# Shaping a two-helix minibinder against Protein C10

A phenylalanine sits at the heart of this binding site on Protein C10 from Euthyneura, its aromatic ring surrounded by methionines, leucines and other oily side chains. The binder was a 63-residue miniprotein with two helices.

The target sequence, possibly one domain of the protein: MMALGKSQFSLADCKVALREILDTYNVPENAARLEEARIASGNDMLKSMQNFFPLATQMQMQVIQRFGFLPDGEGLVQFTKAVRSYEEQDQDVRQLNDQLRSILIPSVNVPYPVSPTVNQNGVS

The starting binder: SNNMTPPEWRRFMKGLVKIFIGILKDKLESLRRQGEADRHIREKITILERQLRELQAAEAASQ

The two are predicted to dock like this:
């Protein structure tokens, strides 16, 4: 599904895609829908899988298909793998992906410490 | 949007569950390296692994 003249998902594409996903979540109507779903789910993983995660990742699907990923679960997996690969080598991708993870799973999305003394438990 | 057939929904959910299992396992390994454990993270992984097995079984039965 890559656009004509583009053979793969580049680092530059990855940054653009992540920013577009974050921008999509920040649209006020979307943010409100996500917050309502988060409240309905509480800290229950099964409720999150029924109410919150599908909504959040469907918004991701709309973005990533413009970058050649299938608009389904396999496309989501391939996108996620590409992002994880780039975040190992690029600090901007890591920062963007940390923001994404904190929205998806606030109680467990604690970034790796860049400093051994930093504790981020209260900032999530 | 919400026009997924049941097989499409199952494939979507399978992918999503795999992604979140990965995130939770990374967090659990990070805590283990710091000498910590988190029962709540382990419980969430167990729930998601069960859900993944159910989705895989339903997909195989429909083939």
């Amino acid at each position: 599904m890559m656009a004509l003249g583009k053979s793969q998902f580049s680092l530059a594409d990855c940054k653009v895609a992540l920013r577009e996903i974050l921008d999509t979540y920040n649209v006020p109507e979307n943010a409100a829908r996500l917050e309502e779903a988060r409240i309905a789910s509480g800290n229950d993983m099964l409720k999150s899988m029924q109410n919150f995660f599908p909504l959040a990742t469907q918004m991701q699907m709309q973005v990533i298909q413009r970058f050649g990923f299938l608009p389904d679960g396999e496309g989501l997996v391939q996108f996620t793998k590409a992002v994880r690969s780039y975040e190992e080598q690029d600090q901007d991708v890591r920062q963007l992906n940390d923001q994404l993870r904190s929205i998806l799973i606030p109680s467990v999305n604690v970034p790796y410490p860049v400093s051994p003394t930093v504790n981020q438990n209260g900032v999530s | 949007s919400n026009n997924m057939t049941p097989p499409e929904w199952r494939r979507f959910m399978k992918g999503l569950v795999k992604i979140f299992i990965g995130i939770l396992k990374d967090k659990l390994e990070s805590l283990r390296r710091q000498g910590e454990a988190d029962r709540h993270i382990r419980e969430k992984i167990t729930i998601l692994e069960r859900q993944l097995r159910e989705l895989q079984a339903a997909e195989a039965a429909s083939q």

Every structure and effect described here was predicted by a structural model, so each is plausible but experimentally unconfirmed.

That phenylalanine is target F53, and at the start it met L16 and F20 on the binder's first helix. This helix supplied most of the interface, while the second touched target M45, L46, M49 and V108. Each trial was compared with the parent sequence, meaning the best design so far, and edits were carried forward only when predicted affinity rose.

## Trial 1: L16F+I19S+I47V

Binder L16 lay against target M49, F53, P54 and T57, binder I19 against target L76, V77 and T80, and binder I47 against target L46. Predicted affinity fell. The variant could not be placed reliably on the target, but the larger ring at 16 may have been crowded, and serine at 19 would offer little to a mostly nonpolar patch.

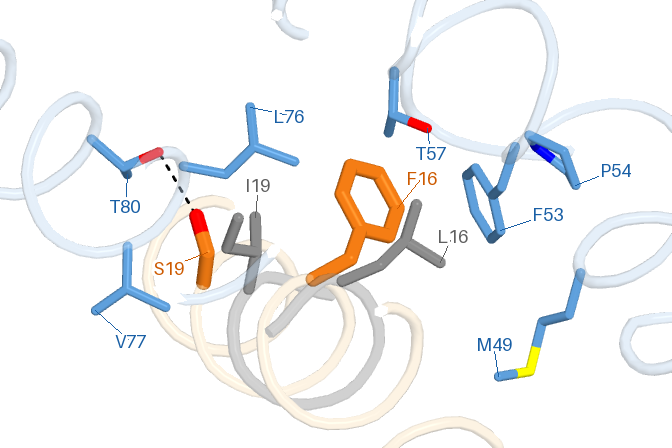
L16F and I19S, with old side chains in gray, new ones in orange, and target residues including F53, L76 and V77 in blue. Throughout, dashed lines are the polar contacts of just the one model drawn; a bond that most other predictions lack is treated as absent in the text.

## Trial 2: L16F+D26L+K44M

The same phenylalanine came with edits to binder D26, which formed a salt bridge with target R84, and binder K44, which leaned on target M45. Predicted affinity decreased, and the binding geometry was uncertain. Leucine cannot pair with arginine's charge, so a lost salt bridge was one suspect, alongside the bulk at 16.

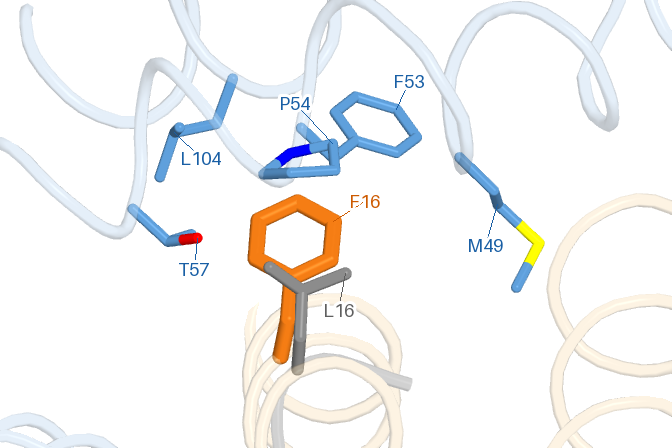
L16F beside target M49, F53, P54 and T57.

## Trial 3: K27M

K27, on the binder's first helix, only grazed target V108 and V110. With methionine there, predicted affinity was about unchanged. No dependable complex emerged, though a position this peripheral may have had little to gain from an oilier side chain.

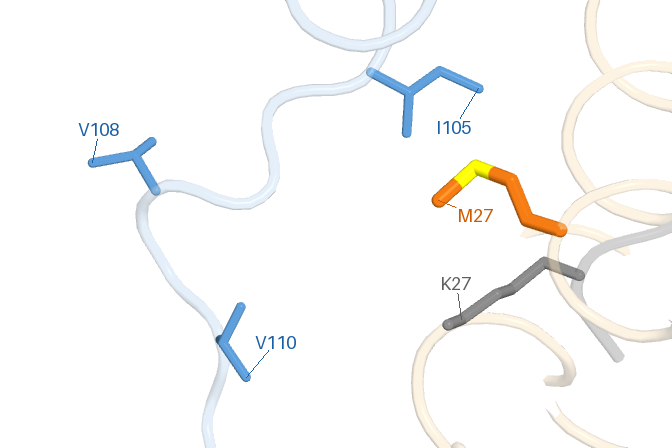
K27M near target I105, V108 and V110.

## Trial 4: N2L+L16Y+Q51M

Tyrosine replaced binder L16, opposite target F53. The binder's loop residue N2 had no steady partner, and its Q51 brushed target L46 and M49. The result was a fall in predicted affinity, with the new contacts unresolved. Every variant with a ring at 16 had now lost ground, suggesting limited room, although none had tested that edit alone.

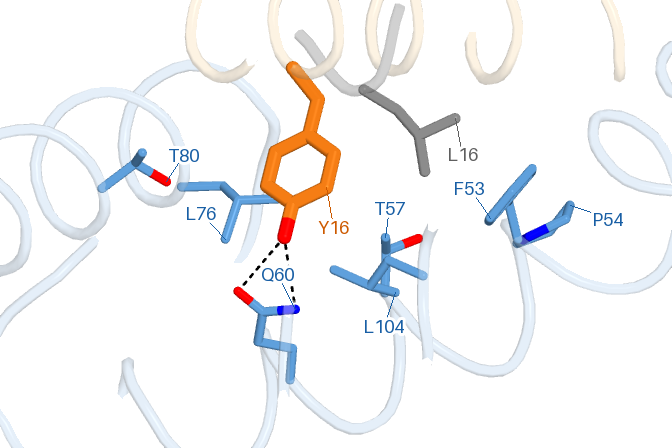
L16Y among target F53, P54, T57 and L76.

## Trial 5: Q34M

Binder Q34, late in the first helix, made no lasting contact with the target. Predicted affinity held roughly level. The variant's placement was uncertain, but little change is what one would expect away from the interface.

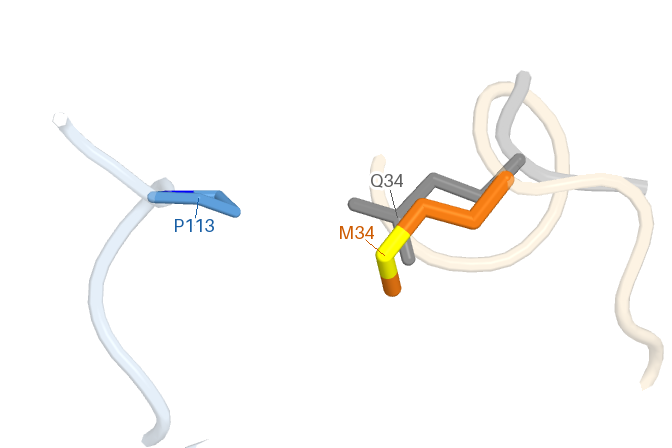
Q34M near target P113, with the variant overlaid on the parent's pose.

## Trial 6: R11H+V17L+I41M

The binder's R11 skimmed target G73, its V17 rested on target M49, and its I41 met target V108. Together the edits decreased predicted affinity. Leucine and methionine preserve hydrophobic character while changing shape, so a poorer fit was possible, but there was no trustworthy structure to identify a cause.

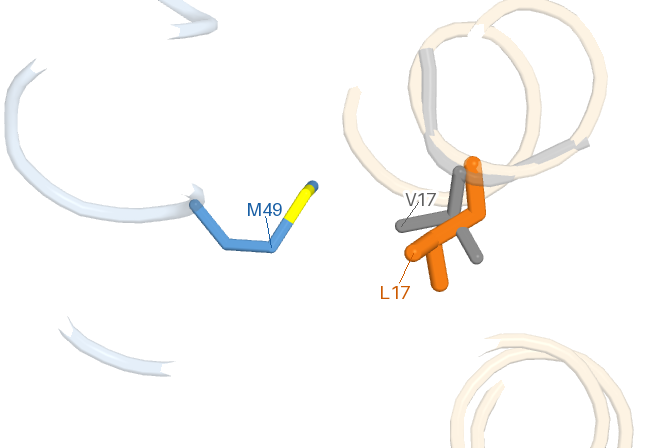
V17L next to target M49.

## Trial 7: F20W+L24K+R33Y

Binder F20 nestled against target F53, L104 and I105, and binder L24 touched target V108, while binder R33 had no stable contact. Predicted affinity fell, and the model settled on no clear arrangement. Tryptophan may have been too large, or lysine's charge may have been costly beside a nonpolar surface.

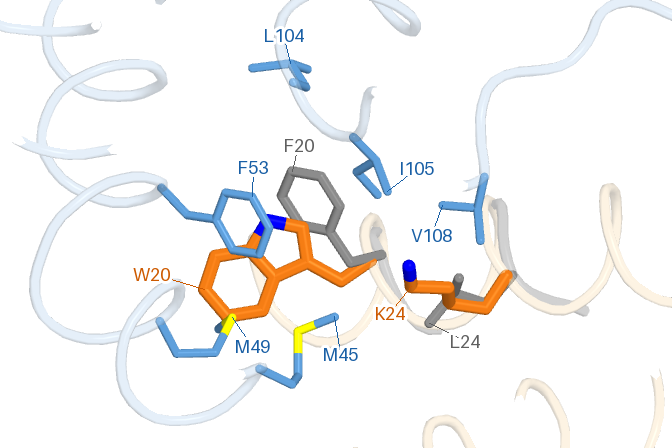
F20W and L24K overlaid on the parent's pose, with target F53, L104, I105 and V108.

## Trial 8: R11E+I19M+D26E

These edits ran along the binder's first helix, where R11 was near target G73, I19 covered target L76, V77 and T80, and D26 paired with target R84. A decrease in predicted affinity followed, without a well-defined complex. Methionine and glutamate keep the original chemistry but reach farther, which may have spoiled the spacing.

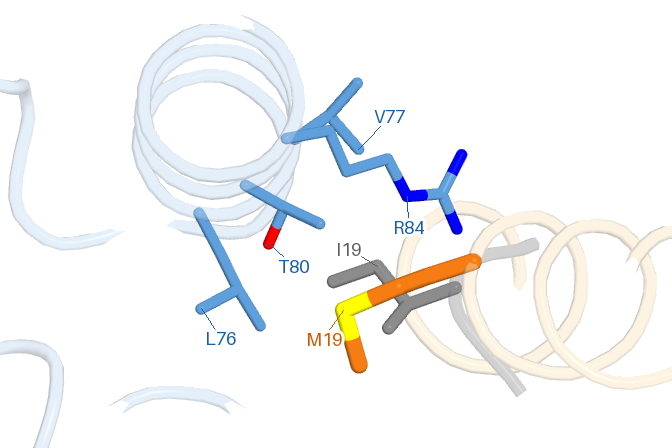
I19M facing target L76, V77, T80 and R84.

## Trial 9: M13Y+I19T+Q34Y

Binder M13 touched target M49, binder I19 sat on the patch around target V77, and binder Q34 lay outside the interface. Predicted affinity fell. The new contacts could not be established, but threonine is smaller and more polar than isoleucine and may have covered the patch less well. Tyrosine at 13 could also have fitted poorly.

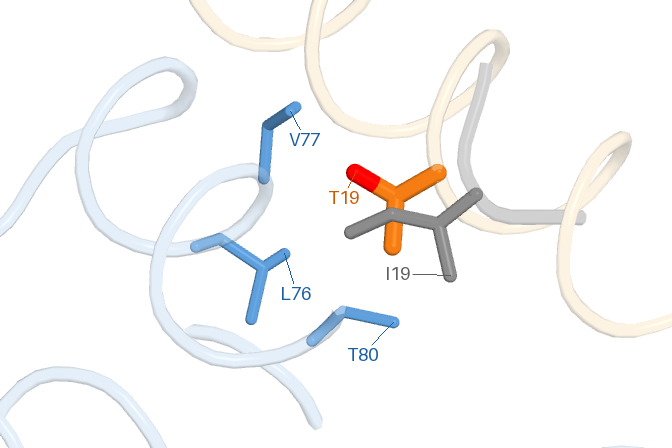
I19T opposite target L76, V77 and T80.

## Trial 10: K44H

On the binder's second helix, K44 lay along target M45. Histidine left predicted affinity essentially where it was. The docking remained uncertain, but lysine itself did not appear essential here. The starting binder was still the parent sequence.

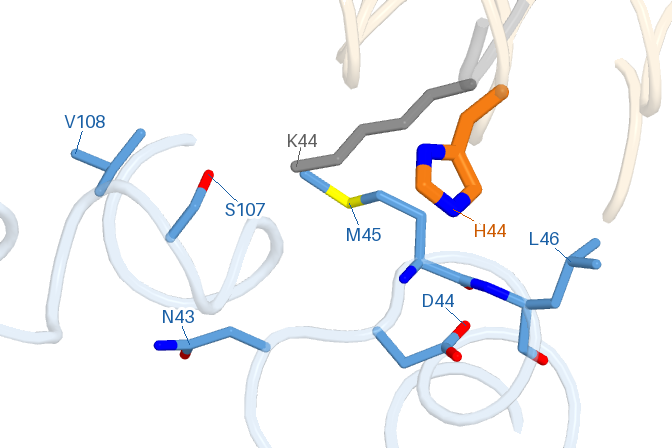
K44H near target N43, M45, L46 and V108.

## Trial 11: L16A+I23L+R50D

Binder L16 spanned target M49, F53, P54 and T57, and binder I23 met target R101 and I105. Binder R50, on the second helix, had no regular partner. Predicted affinity rose, and this variant became the parent sequence.

A16 retained only target F53, while L23 kept its predecessor's contacts and added target F53 and L104. D50 stayed clear of the target. Elsewhere, binder I19 reached target F53, binder M13 moved from target M49 to P54, and target M45 gained binder L24 while losing binder L48. A small residue at 16 may have let its neighbors close around the target's ring, though no single edit can take the credit.

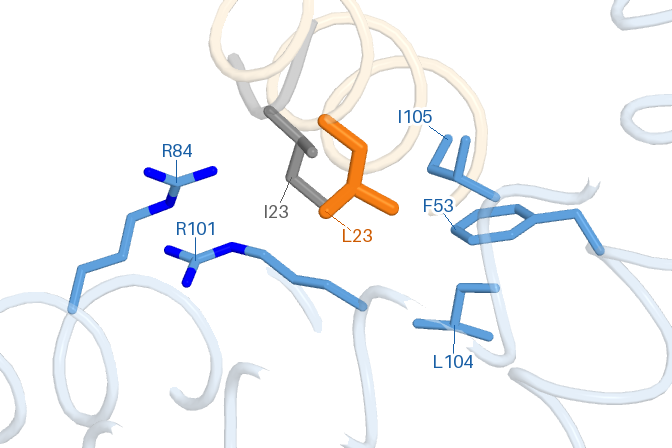
I23L with target F53, R101, L104 and I105.

## Trial 12: M13L

Binder M13 now rested on target P54. Changing it to leucine decreased predicted affinity. L13 made no consistent target contact, and a new one between binder L24 and target I105 evidently did not compensate. Methionine's long, flexible, unbranched side chain probably reached the proline more easily.

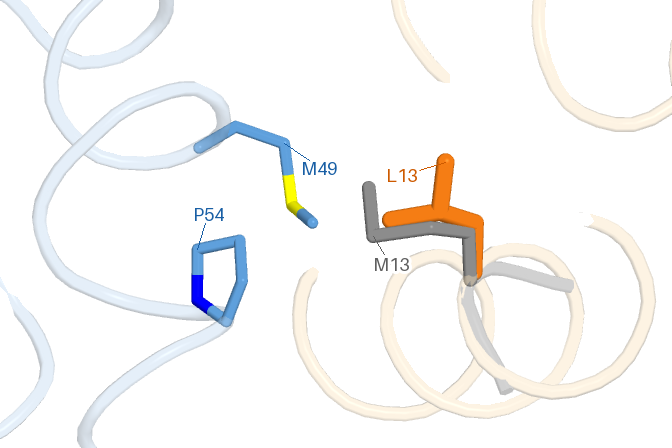
M13L beside target M49 and P54.

## Trial 13: L24F

In the parent sequence, L24 on the first helix leaned against target M45. Predicted affinity increased sharply, and the edit was carried forward.

F24 touched both M45 and I105 of the target, and the binder shifted. Its M13, A16 and F20 picked up target M49, T57 and F52, respectively, while A16 and I19 left target F53 and I19 also left target V77. This lone edit owned the gain, plausibly because the ring bridged two hydrophobic residues and reseated this particular sequence more favorably.

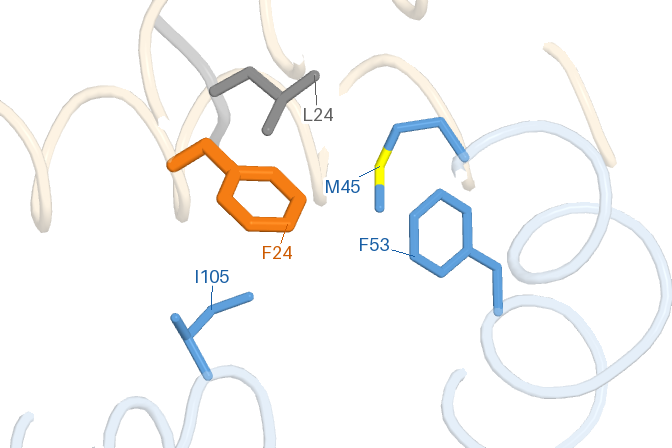
L24F with target M45, F53 and I105.

## Trial 14: G15Y+A16L+K44L

Binder G15 lightly touched target G73 and V77, and binder A16 met target T57. Binder K44 now lay against target N43 and M45, forming a hydrogen bond with the former. Predicted affinity fell steeply, and no reliable complex was obtained. Enlarging two adjacent small residues may have propped the helix away from the target, and a leucine side chain at 44 could make no hydrogen bond.

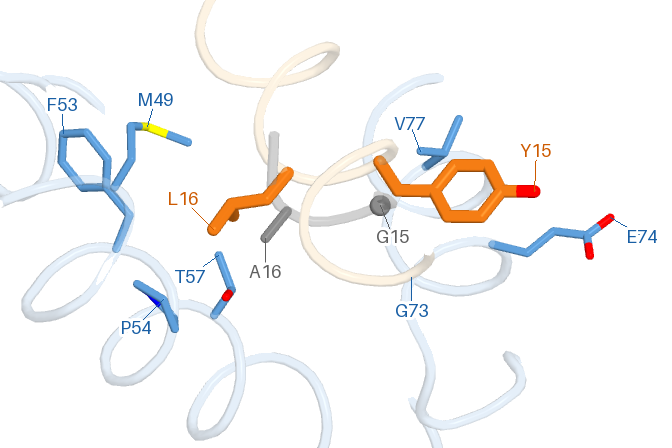
A16L and G15Y facing target F53, T57, G73 and V77.

## Trial 15: F24M+L31I+H40P

Binder F24 bridged target M45 and I105, whereas binder L31 and H40 had no persistent target contacts. This combination brought a decrease in predicted affinity. M24 held target M45 but lost I105, and the binder moved, undoing the contact changes that had accompanied L24F. The broken bridge may explain the loss, but proline could also have disturbed the second helix.

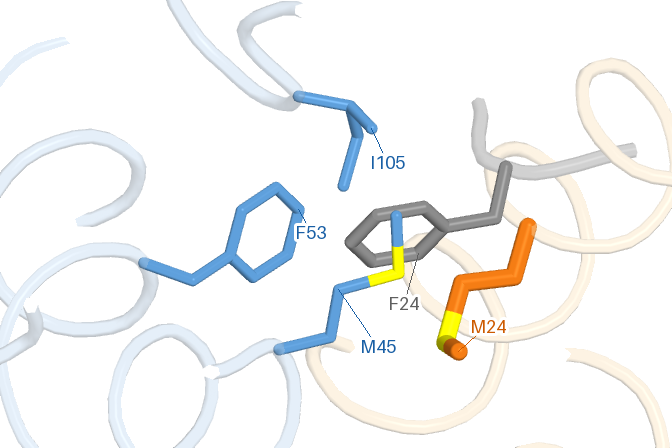
F24M alongside target M45, F53 and I105.

## Trial 16: M13Y+A37M+L55M

The binder's M13 contacted target M49 and P54, its loop residue A37 was unengaged, and its L55 just reached target M49. There was a large fall in predicted affinity, with the binding mode left unclear. Both M13Y variants had now done worse, consistent with a rigid ring being a poor substitute for methionine, though each carried other edits.

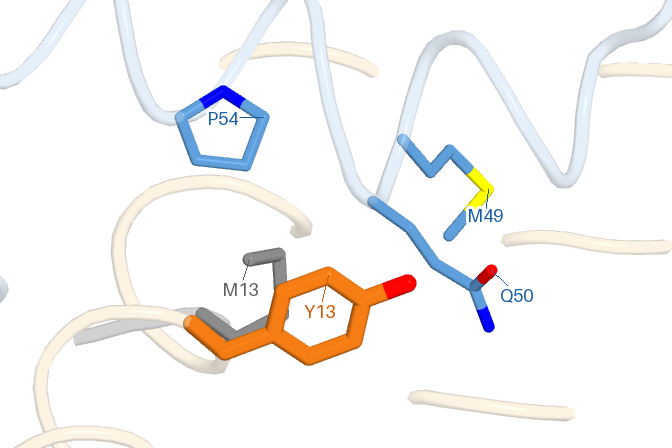
M13Y near target M49, Q50 and P54.

## Trial 17: V17N+F24L+E59V

Binder V17 sat on target M49, binder F24 lay against target M45 and I105, and binder E59, late in the second helix, had no steady contact. Predicted affinity increased, making this the new parent sequence.

The binder shifted again. N17 stayed on target M49, V59 joined it there, and the restored L24 reached both target M45 and I105, so the bridge did not require a ring. Binder A16 and I19 returned to target F53, and binder M4 met target M61. Binder M13, A16 and K18 lost target M49, T57 and V77, respectively. Replacing a charged glutamate with valine beside a methionine may have helped anchor the second helix, but the edits were not tested separately.

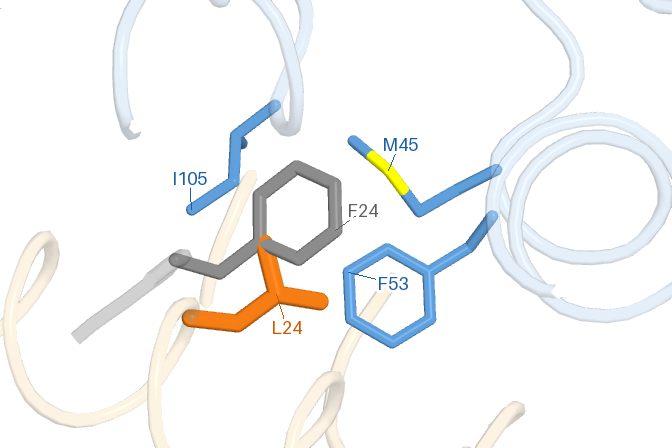
F24L next to target M45, F53 and I105.

## Trial 18: N2L+A16I+L23D

Binder N2 grazed target Q58, while binder A16 and L23 both touched target F53, with L23 also meeting target R101 and I105. Predicted affinity fell sharply, and the variant found no well-defined position. Despite the nearby arginine, aspartate probably put a charge among side chains better suited to leucine. Isoleucine may also have crowded position 16.

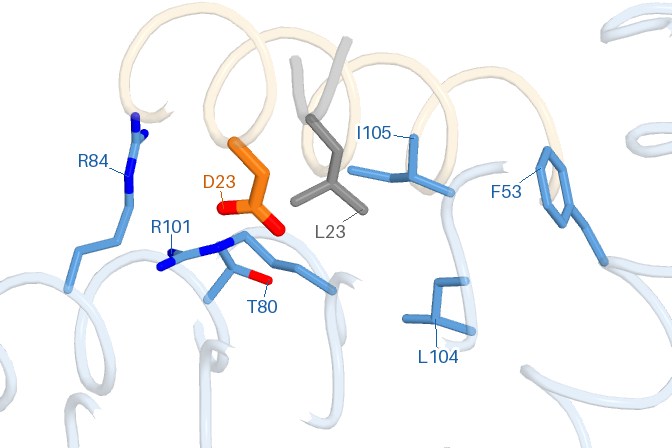
L23D among target F53, R84, R101 and I105.

## Trial 19: F12I+K27R+L55K

Binder F12 was cradled by target P54, T57, Q58, M61 and L76. Binder K27 brushed target V108, and binder L55 now covered target M45, L46 and M49. The decrease in predicted affinity was large. With no dependable structure, the likely causes were the loss of a broad ring at 12, a new charge against an oily patch at 55, or both.

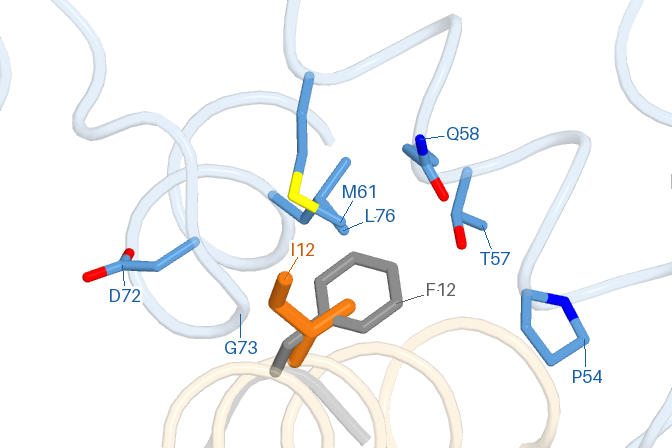
F12I surrounded by target P54, T57, Q58, M61 and L76.

## The final design: L16A+V17N+I23L+R50D+E59V

The best design was the variant from trial 17, with a confidently modelled interface and a predicted affinity far above that of the start.

Its sequence: SNNMTPPEWRRFMKGANKIFIGLLKDKLESLRRQGEADRHIREKITILEDQLRELQAAVAASQ

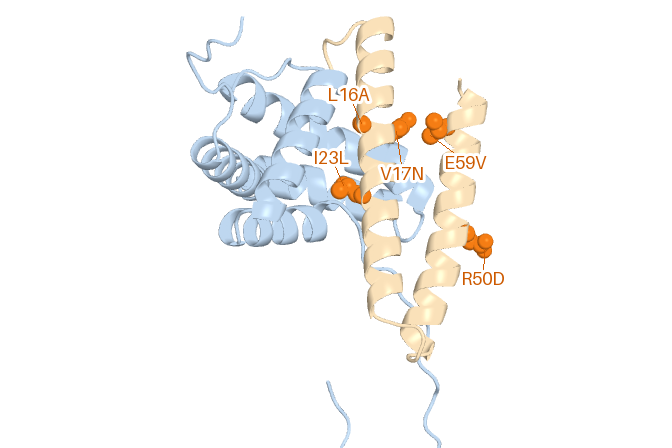
The whole final complex, with the target in pale blue, the binder in pale orange, and side chains that differ from the start as orange spheres.

## What the predictions favored

The predictions favored a hydrophobic first helix fitted around target F53, using binder A16, I19, F20 and L23. Alanine appeared to suit position 16, since every variant that enlarged this residue lost predicted affinity, although always in company with other edits.

Flanking that core, the best model used a broad aromatic ring at binder position 12 and an aspartate at 26 to pair with target R84. Single edits gave the firmest evidence: methionine outperformed leucine at 13, and phenylalanine greatly outperformed leucine at 24 in one background. Leucine later served at 24 too, so the apparent preference was for a hydrophobic side chain touching both target M45 and I105.

On the second helix, nonpolar L55 and V59 covered the area around target M49, while binder K44, I47 and L48 met the target loop around V108.

The predictions argued against bulk at binder positions 15 and 16, small polar residues at 19, and charges at 23, 24 or 55. Those cautions came from combined edits, but they fit one picture: modelled binding was strongest when side chains matched both the oily character of this site and the room it offered.